# Shaping a nanobody against dUTP diphosphatase

The target is dUTP diphosphatase, an enzyme that hydrolyses dUTP and so helps keep uracil out of DNA. The site combines loops, short helical stretches and strands, with charged side chains set among hydrophobic ones.

Target sequence: MELKIERTEEAKRINLPLPLYQHEGDAGFDLRSAKQCVIQKGTRQTIPTGIKIAIPSGYFGLVKDRSGLASKHGIHTLAGVIDSGYRGEVAVVLHNFAEEDFTIDVGMRIAQLLIVPVVCVKIKETSLDETSRGADGWGSTGHK

Starting nanobody: EVQLVESGGGLVQAGGSLRLSCVASGIKASDLDLAWYRQPPGNERDWVATIDGEFITIADSVKGRFTVSRDNAKNTLYLQMNSLEPEDTATYYCWDSFWQIWGQGTLVTVSS

The predicted pose of the binder on its target:
């Protein structure tokens, strides 16, 4: 399976590399920032990645935290579902939950993208059958 | 604790060469997102070069004269500076974007 990628003109101008999986077995590949910016404490930024992608039918793109940035600096992704039909530039929304500003450099790895299989279901309203779990799920032990 | 330590600065005549080192401790080589900056006397810090995986970008002002490399086994980033000019006189700093930390700097003086 291939993921078709096109770099934006800005990404070509600054020679931003194509994304790649850093290690064998990685669930996602890193997304890099196409611009330098500062995410002020307690705020968010929408950051261009310099790429457009064509996700295959039957899959979606899931933008998730780069775990080290989340754990060390409180940088968290918002949104992040990319439909297979989307052809715009991939952007990453980052929120800075820390008490200090966070600097994003050009080319910095700021998030990851997973290509995930997805099932499109037909929605049907109907009565539900009973299960042993029932409505237990919000902090219950599920003893029934 | 994460630390960056620069070395290799000194006095050099114009046209000469120096190699700067930035040794990282407290982080693994795989986590290195390192850049070189420099601060000329009485001026602000200017970006010089970045290396992050296979991604290398060098400032136009030093392109063709400076190169960047790293040794992941030694957790070390190198800045090779050739054909040095007096305008390259500055304190050179290593910076890691992931940890948001600076090294202490190493002074390079290029005499005419």
């Amino acid at each position: 399976m291939e993921l078709k990628i096109e770099r934006t003109e800005e990404a070509k101008r600054i020679n931003l590399p194509l994304p790649l999986y850093q290690h064998e077995g990685d669930a996602g590949f890193d997304l890099r920032s196409a611009k330098q910016c500062v995410i002020q404490k307690g705020t968010r930024q929408t950051i261009p990645t310099g790429i457009k992608i064509a996700i295959p039918s039957g899959y979606f793109g899931l933008v998730k935290d780069r775990s080290g940035l989340a754990s060390k600096h409180g940088i968290h992704t918002l949104a992040g579902v990319i439909d297979s039909g989307y052809r715009g530039e991939v952007a990453v929304v980052l929120h800075n939950f820390a008490e200090e500003d966070f600097t994003i450099d050009v080319g910095m790895r700021i998030a990851q993208l997973l290509i995930v299989p997805v099932v499109c279901v037909k929605i049907k309203e109907t009565s539900l059958d009973e299960t042993s779990r029932g409505a237990d799920g919000w902090g219950s032990t599920g003893h029934k | 604790e994460v630390q960056l330590v620069e070395s290799g600065g000194g006095l050099v005549q114009a046209g000469g060469s120096l190699r700067l080192s930035c040794v990282a401790s407290g982080i693994k080589a795989s986590d290195l997102d390192l850049a070189w900056y420099r601060q000329p006397p009485g001026n602000e810090r200017d970006w010089v070069a970045t290396i992050d995986g296979e991604f290398i970008t060098i400032a136009d002002s030093v392109k063709g004269r400076f190169t960047v490399s790293r040794d992941n086994a030694k957790n070390t980033l190198y800045l090779q500076m050739n054909s040095l000019e007096p305008e390259d006189t500055a304190t050179y700093y290593c910076w890691d974007s992931f940890w948001q930390i600076w090294g202490q700097g190493t002074l390079v003086t290029v005499s005419s």

All structures and binding effects here are predictions from scoring modelled interfaces, not measurements. Numbering is sequential along each chain rather than by an antibody scheme.

The binder's CDR1 and CDR2 loops face the target's Pro17, Arg32 and Arg109, while CDR3 lies along its Arg66 to His73 and Phe102 to Met108 stretches. Each candidate makes substitutions in the incumbent, the best binder so far, and is compared with it.

## Where CDR2 and CDR3 meet the target

The first candidate has tyrosine in place of Phe55, which rests on the target's Leu16, Pro17 and Gly107, and histidine in place of Phe98, which lies against its Arg66, Gly68 and Leu69. The pair is expected to hurt. No reliable pose emerges, so the cause stays open.

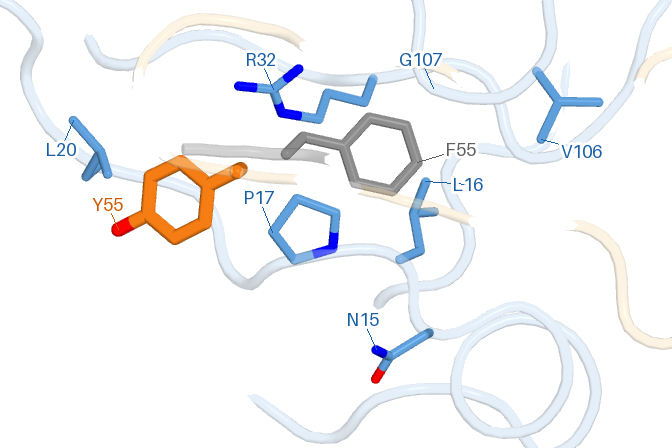
Tyrosine in place of Phe55 near the target's Leu16, Pro17 and Gly107, with the old side chain gray, the new one orange and target residues blue. Only one of the repeated predictions is pictured each time, with dashes for its possible hydrogen bonds; the description keeps to bonds found in a majority of the models.

Next comes arginine in place of Gln100, which packs against the target's His73, Phe102 and Thr103 and hydrogen-bonds to the Thr103 backbone. This is predicted to be harmful. The binder's placement is uncertain, but a long, charged side chain may fit poorly where a neutral amide sat.

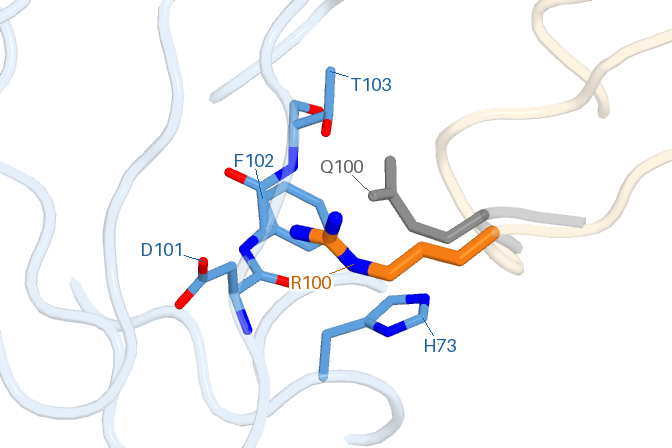
Arginine in place of Gln100, overlaid on the earlier pose beside the target's His73, Phe102 and Thr103.

Tyrosine in place of Phe55 returns, now with leucine in place of Phe98, so the same aromatic contacts are at stake. The candidate is inferior by the score and again lacks a dependable pose. The shared tyrosine is a suspect, though it is never tested alone.

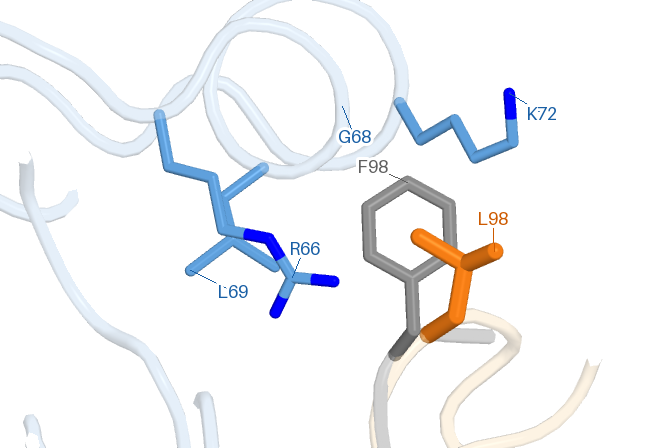
Leucine in place of Phe98 near the target's Arg66, Gly68, Leu69 and Lys72.

Now consider asparagine in place of Trp99, whose ring leans on the target's Lys72. The modelled interface improves greatly, and this becomes the incumbent. Asn99 still touches Lys72, while the binder's framework joins in: Tyr37 reaches the target's Gln36, and Trp47 its Gln36 and Val106. Removing the bulky ring may let the whole nanobody seat more closely.

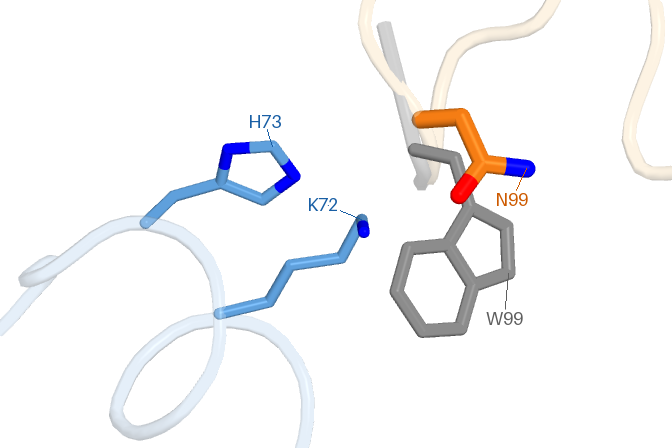
Asparagine in place of Trp99 beside the target's Lys72 and His73.

The next candidate has leucine in place of Thr57, which touches the target's Ile14, and aspartate in place of Phe98, now against its Gly68, Leu69 and Lys72. Together they are expected to help, and both are kept. Leu57 meets the target's Leu16 and Val106. Asp98 retains the backbone hydrogen bond to the target's His73 and forms a salt bridge with Arg66, which the binder's Asp33 gives up; Asn99 also loses its packing against Lys72. Hydrophobic packing and charge pairing could each contribute.

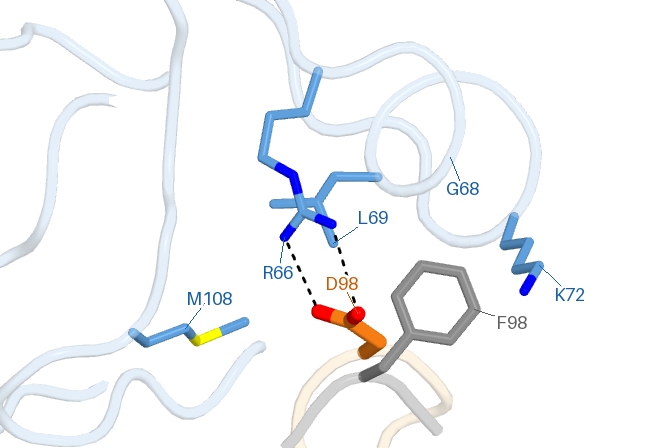
Aspartate in place of Phe98 among the target's Arg66, Leu69 and Lys72.

## CDR1, CDR2 and the target's arginines

Aspartate in place of Glu54 and tyrosine in place of Ile58 alter positions with no stable target contact. The result is superior by the score, and both carry forward. Neither new residue engages the target steadily, so the contacts leave the gain unexplained.

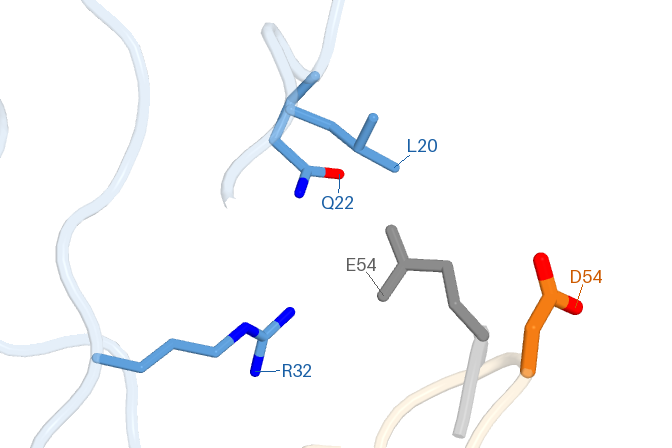
Aspartate in place of Glu54, with the target's Leu20, Gln22 and Arg32.

The following candidate has isoleucine in place of Ala29, glutamine in place of Asp33 and leucine in place of Phe55. Ala29 has no lasting contact, Asp33 forms a salt bridge with the target's Arg109, and Phe55 now covers its Pro17 and Arg32. The set is predicted to be helpful and joins the incumbent. Ile29 stays clear of the target, Leu55 keeps the old packing, and Leu57 slips off the target's Leu16. Gln33 lies against Arg109 and hydrogen-bonds to its side chain and backbone, a plausible but unisolated source of the gain.

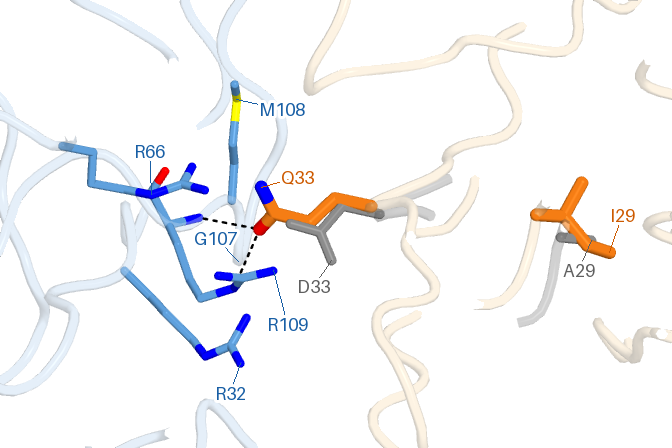
Glutamine in place of Asp33 and isoleucine in place of Ala29, with the target's Arg32, Met108 and Arg109.

Glutamate goes in place of both Asp52, which pairs with the target's Arg32 and Arg109, and Gln100, which sits by its His73, Phe102 and Thr103. The modelled interface deteriorates sharply. Both glutamates keep the old partners, but Gln33 loses much of its hold on Arg109, and Asp98 its bridge to Arg66. Extra length at 52 may disturb the neighbours, or charge at 100 may be unwelcome.

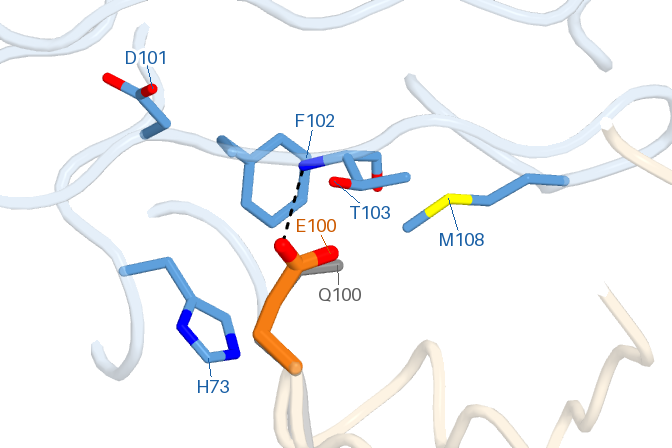
Glutamate in place of Gln100 beside the target's His73, Phe102 and Thr103.

## Along the target's Asp105 to Arg109 loop

Here histidine stands in place of Leu57, which contacts the target's Val106, and threonine in place of Ser97, which hydrogen-bonds to its Asp105 and rests on Met108. This is expected to hurt badly. Without a trustworthy pose, neither substitution can be singled out.

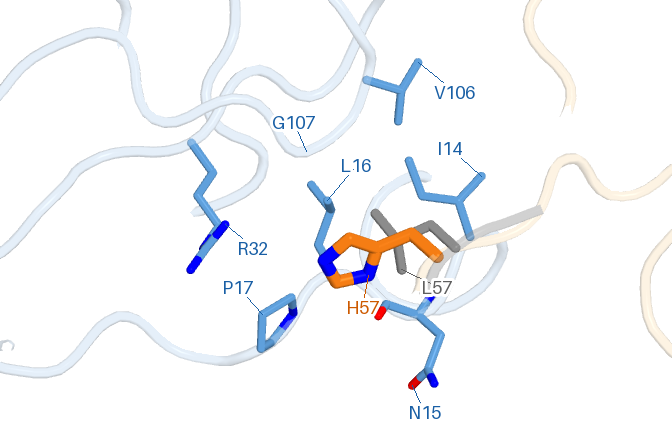
Histidine in place of Leu57 near the target's Ile14, Leu16 and Val106.

Tyrosine in place of Leu55 and asparagine in place of Leu57 change the side chains covering the target's Pro17, Arg32 and Val106. The candidate is far inferior by the score. The binder shifts: Tyr55 spreads onto the target's Leu16 and Gly107, Asn57 hydrogen-bonds to its Ile14 backbone, and Gln33 lets go of Arg109. The new contacts apparently fail to repay those lost.

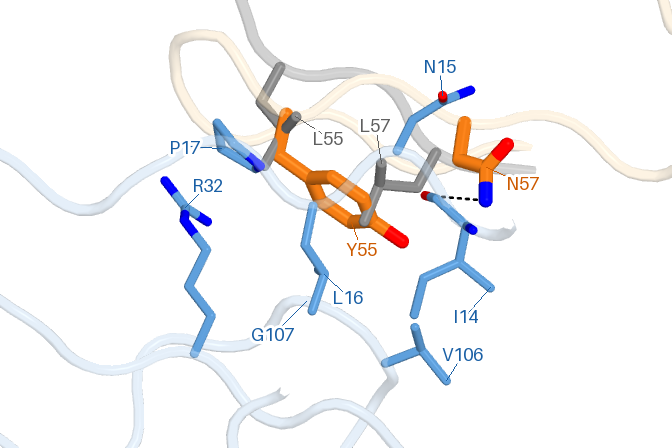
Tyrosine in place of Leu55 and asparagine in place of Leu57, with the target's Ile14, Pro17, Arg32 and Val106.

Glycine in place of Ser97 removes the side chain that meets the target's Asp105 and Met108. It is predicted to be harmful. The hydrogen bond disappears, Met108 is only grazed, and the binder's Lys63 comes near the like-charged target Arg13. The small hydroxyl probably helps anchor CDR3.

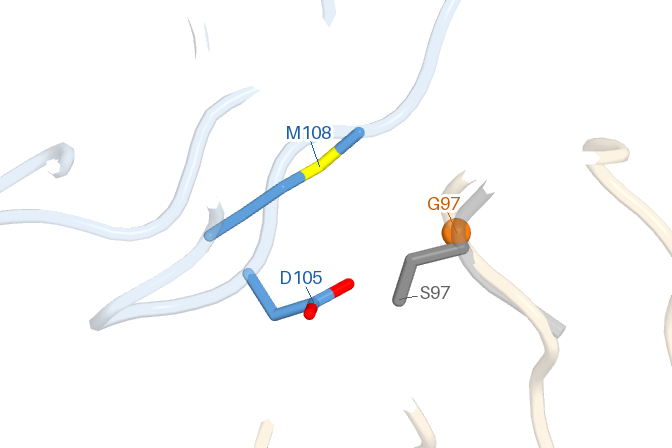
Glycine in place of Ser97 beside the target's Asp105 and Met108.

Another candidate has leucine in place of Gln33, tyrosine in place of Thr50 and leucine in place of Asp52. The old residues bond to the target's Arg109, its Val106 backbone, and its Arg32 and Arg109, respectively. The modelled interface deteriorates. In a shifted pose, Leu33 lies on the target's Gly107 and Met108, Tyr50 hydrogen-bonds to Asp105, and Leu52 covers Pro17, Arg32 and Gly107. Packing seems a poor exchange for the polar grip on the arginines.

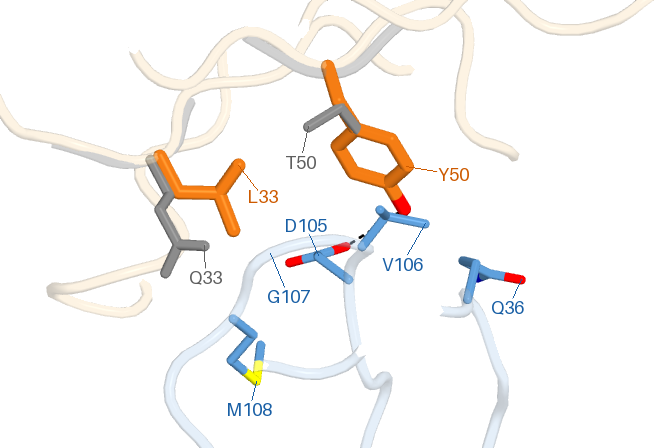
Leucine in place of Gln33 and tyrosine in place of Thr50 near the target's Gln36, Asp105 and Met108, with the old binder overlaid on the new pose.

## The Lys72 side and the Arg109 side

Valine in place of Ala35, phenylalanine in place of Leu57 and threonine in place of Asn99 arrive together. Ala35 brushes the target's Asp105, Leu57 touches its Val106, and Asn99 now hydrogen-bonds to its Lys72. The combination is predicted to be very harmful. No pose is convincing, so crowding by the larger residues is only a guess.

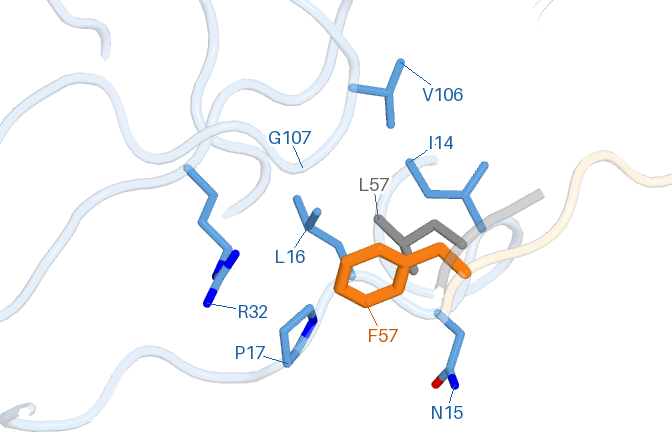
Phenylalanine in place of Leu57 near the target's Leu16, Pro17 and Val106.

Serine in place of Asn99 and lysine in place of Gln100 alter the residues bonded to the target's Lys72 and Thr103 backbone. By the score, this is much inferior. Ser99 merely skims the target's His73, and Lys100 leaves Thr103 for a salt bridge with the target's Glu100. The binder's Asp98 gains a bridge to Lys72, but Ser97 releases Asp105. New ion pairs seem unable to replace the original hydrogen bonds.

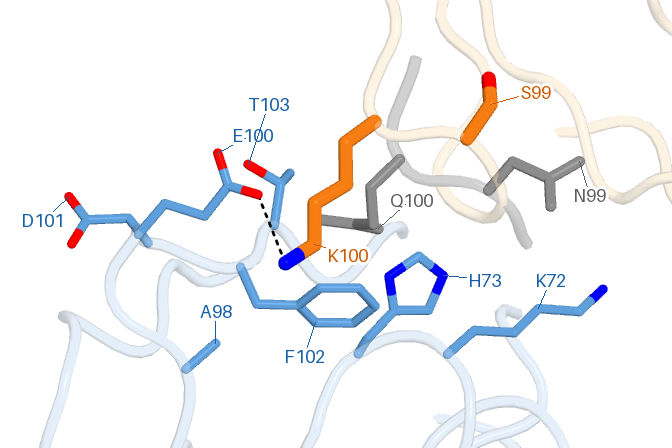
Lysine in place of Gln100 and serine in place of Asn99, with the target's Lys72, His73, Glu100 and Thr103.

Methionine in place of Gln33 changes only the amide that holds the target's Arg109. It is expected to hurt considerably. Met33 settles on the target's Gly107 and Met108 instead, and Asp98 loses its bridge to Arg66. Methionine is similar in size but hydrogen-bonds poorly, suggesting that polarity matters here.

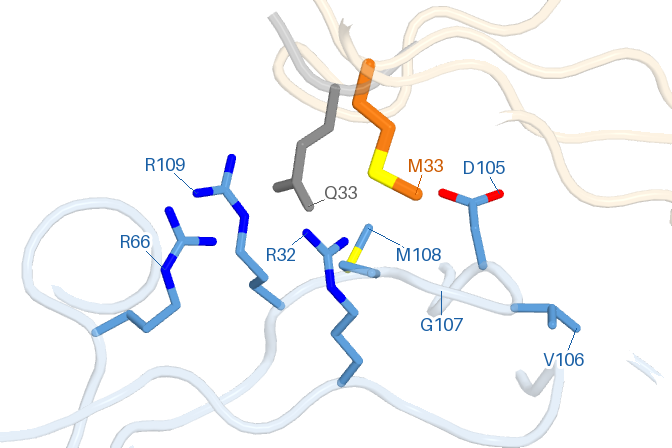
Methionine in place of Gln33 near the target's Gly107, Met108 and Arg109.

Alanine in place of Asp52 deletes the carboxylate between the target's Arg32 and Arg109. The modelled interface deteriorates severely. Ala52 finds no steady partner, and Gln33 loses its packing and backbone bond with Arg109. The aspartate probably both offsets the arginines' charge and positions Arg109 for Gln33.

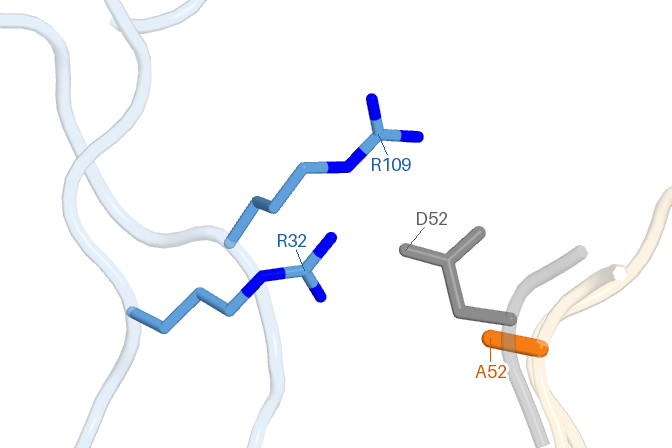
Alanine in place of Asp52 opposite the target's Arg32 and Arg109.

## What the site asks of a binder

The best design carries Ile29, Gln33, Asp54, Leu55, Leu57, Tyr58, Asp98 and Asn99. It is far superior to the start by the score, and its interface is predicted with confidence.

Final nanobody: EVQLVESGGGLVQAGGSLRLSCVASGIKISDLQLAWYRQPPGNERDWVATIDGDLILYADSVKGRFTVSRDNAKNTLYLQMNSLEPEDTATYYCWDSDNQIWGQGTLVTVSS

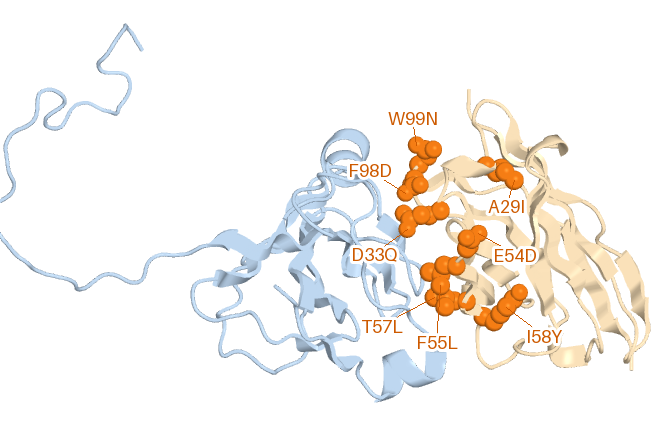
The final complex, with the target pale blue, the binder pale orange and side chains that differ from the start as orange spheres.

The predictions favor a polar core: a short acid at binder position 52 for the target's Arg32 and Arg109, and glutamine at 33 for Arg109. In CDR3 they favor serine at 97 for the target's Asp105, asparagine at 99 for Lys72, and neutral glutamine at 100 for the Thr103 backbone. Aspartate at 98 facing Arg66, and leucines at 55 and 57 over Pro17 and Val106, also fit, though each is tested only alongside other substitutions. The binder's Tyr37, Trp47 and Trp95 support the interface around the target's Asp105, and its Asp60 pairs with Arg13.

The predictions disfavor hydrophobic residues at 33 or 52, glycine at 97, tryptophan at 99 and charge at 100. Tyrosine at 55 also deserves caution, since every combination containing it is inferior by the score.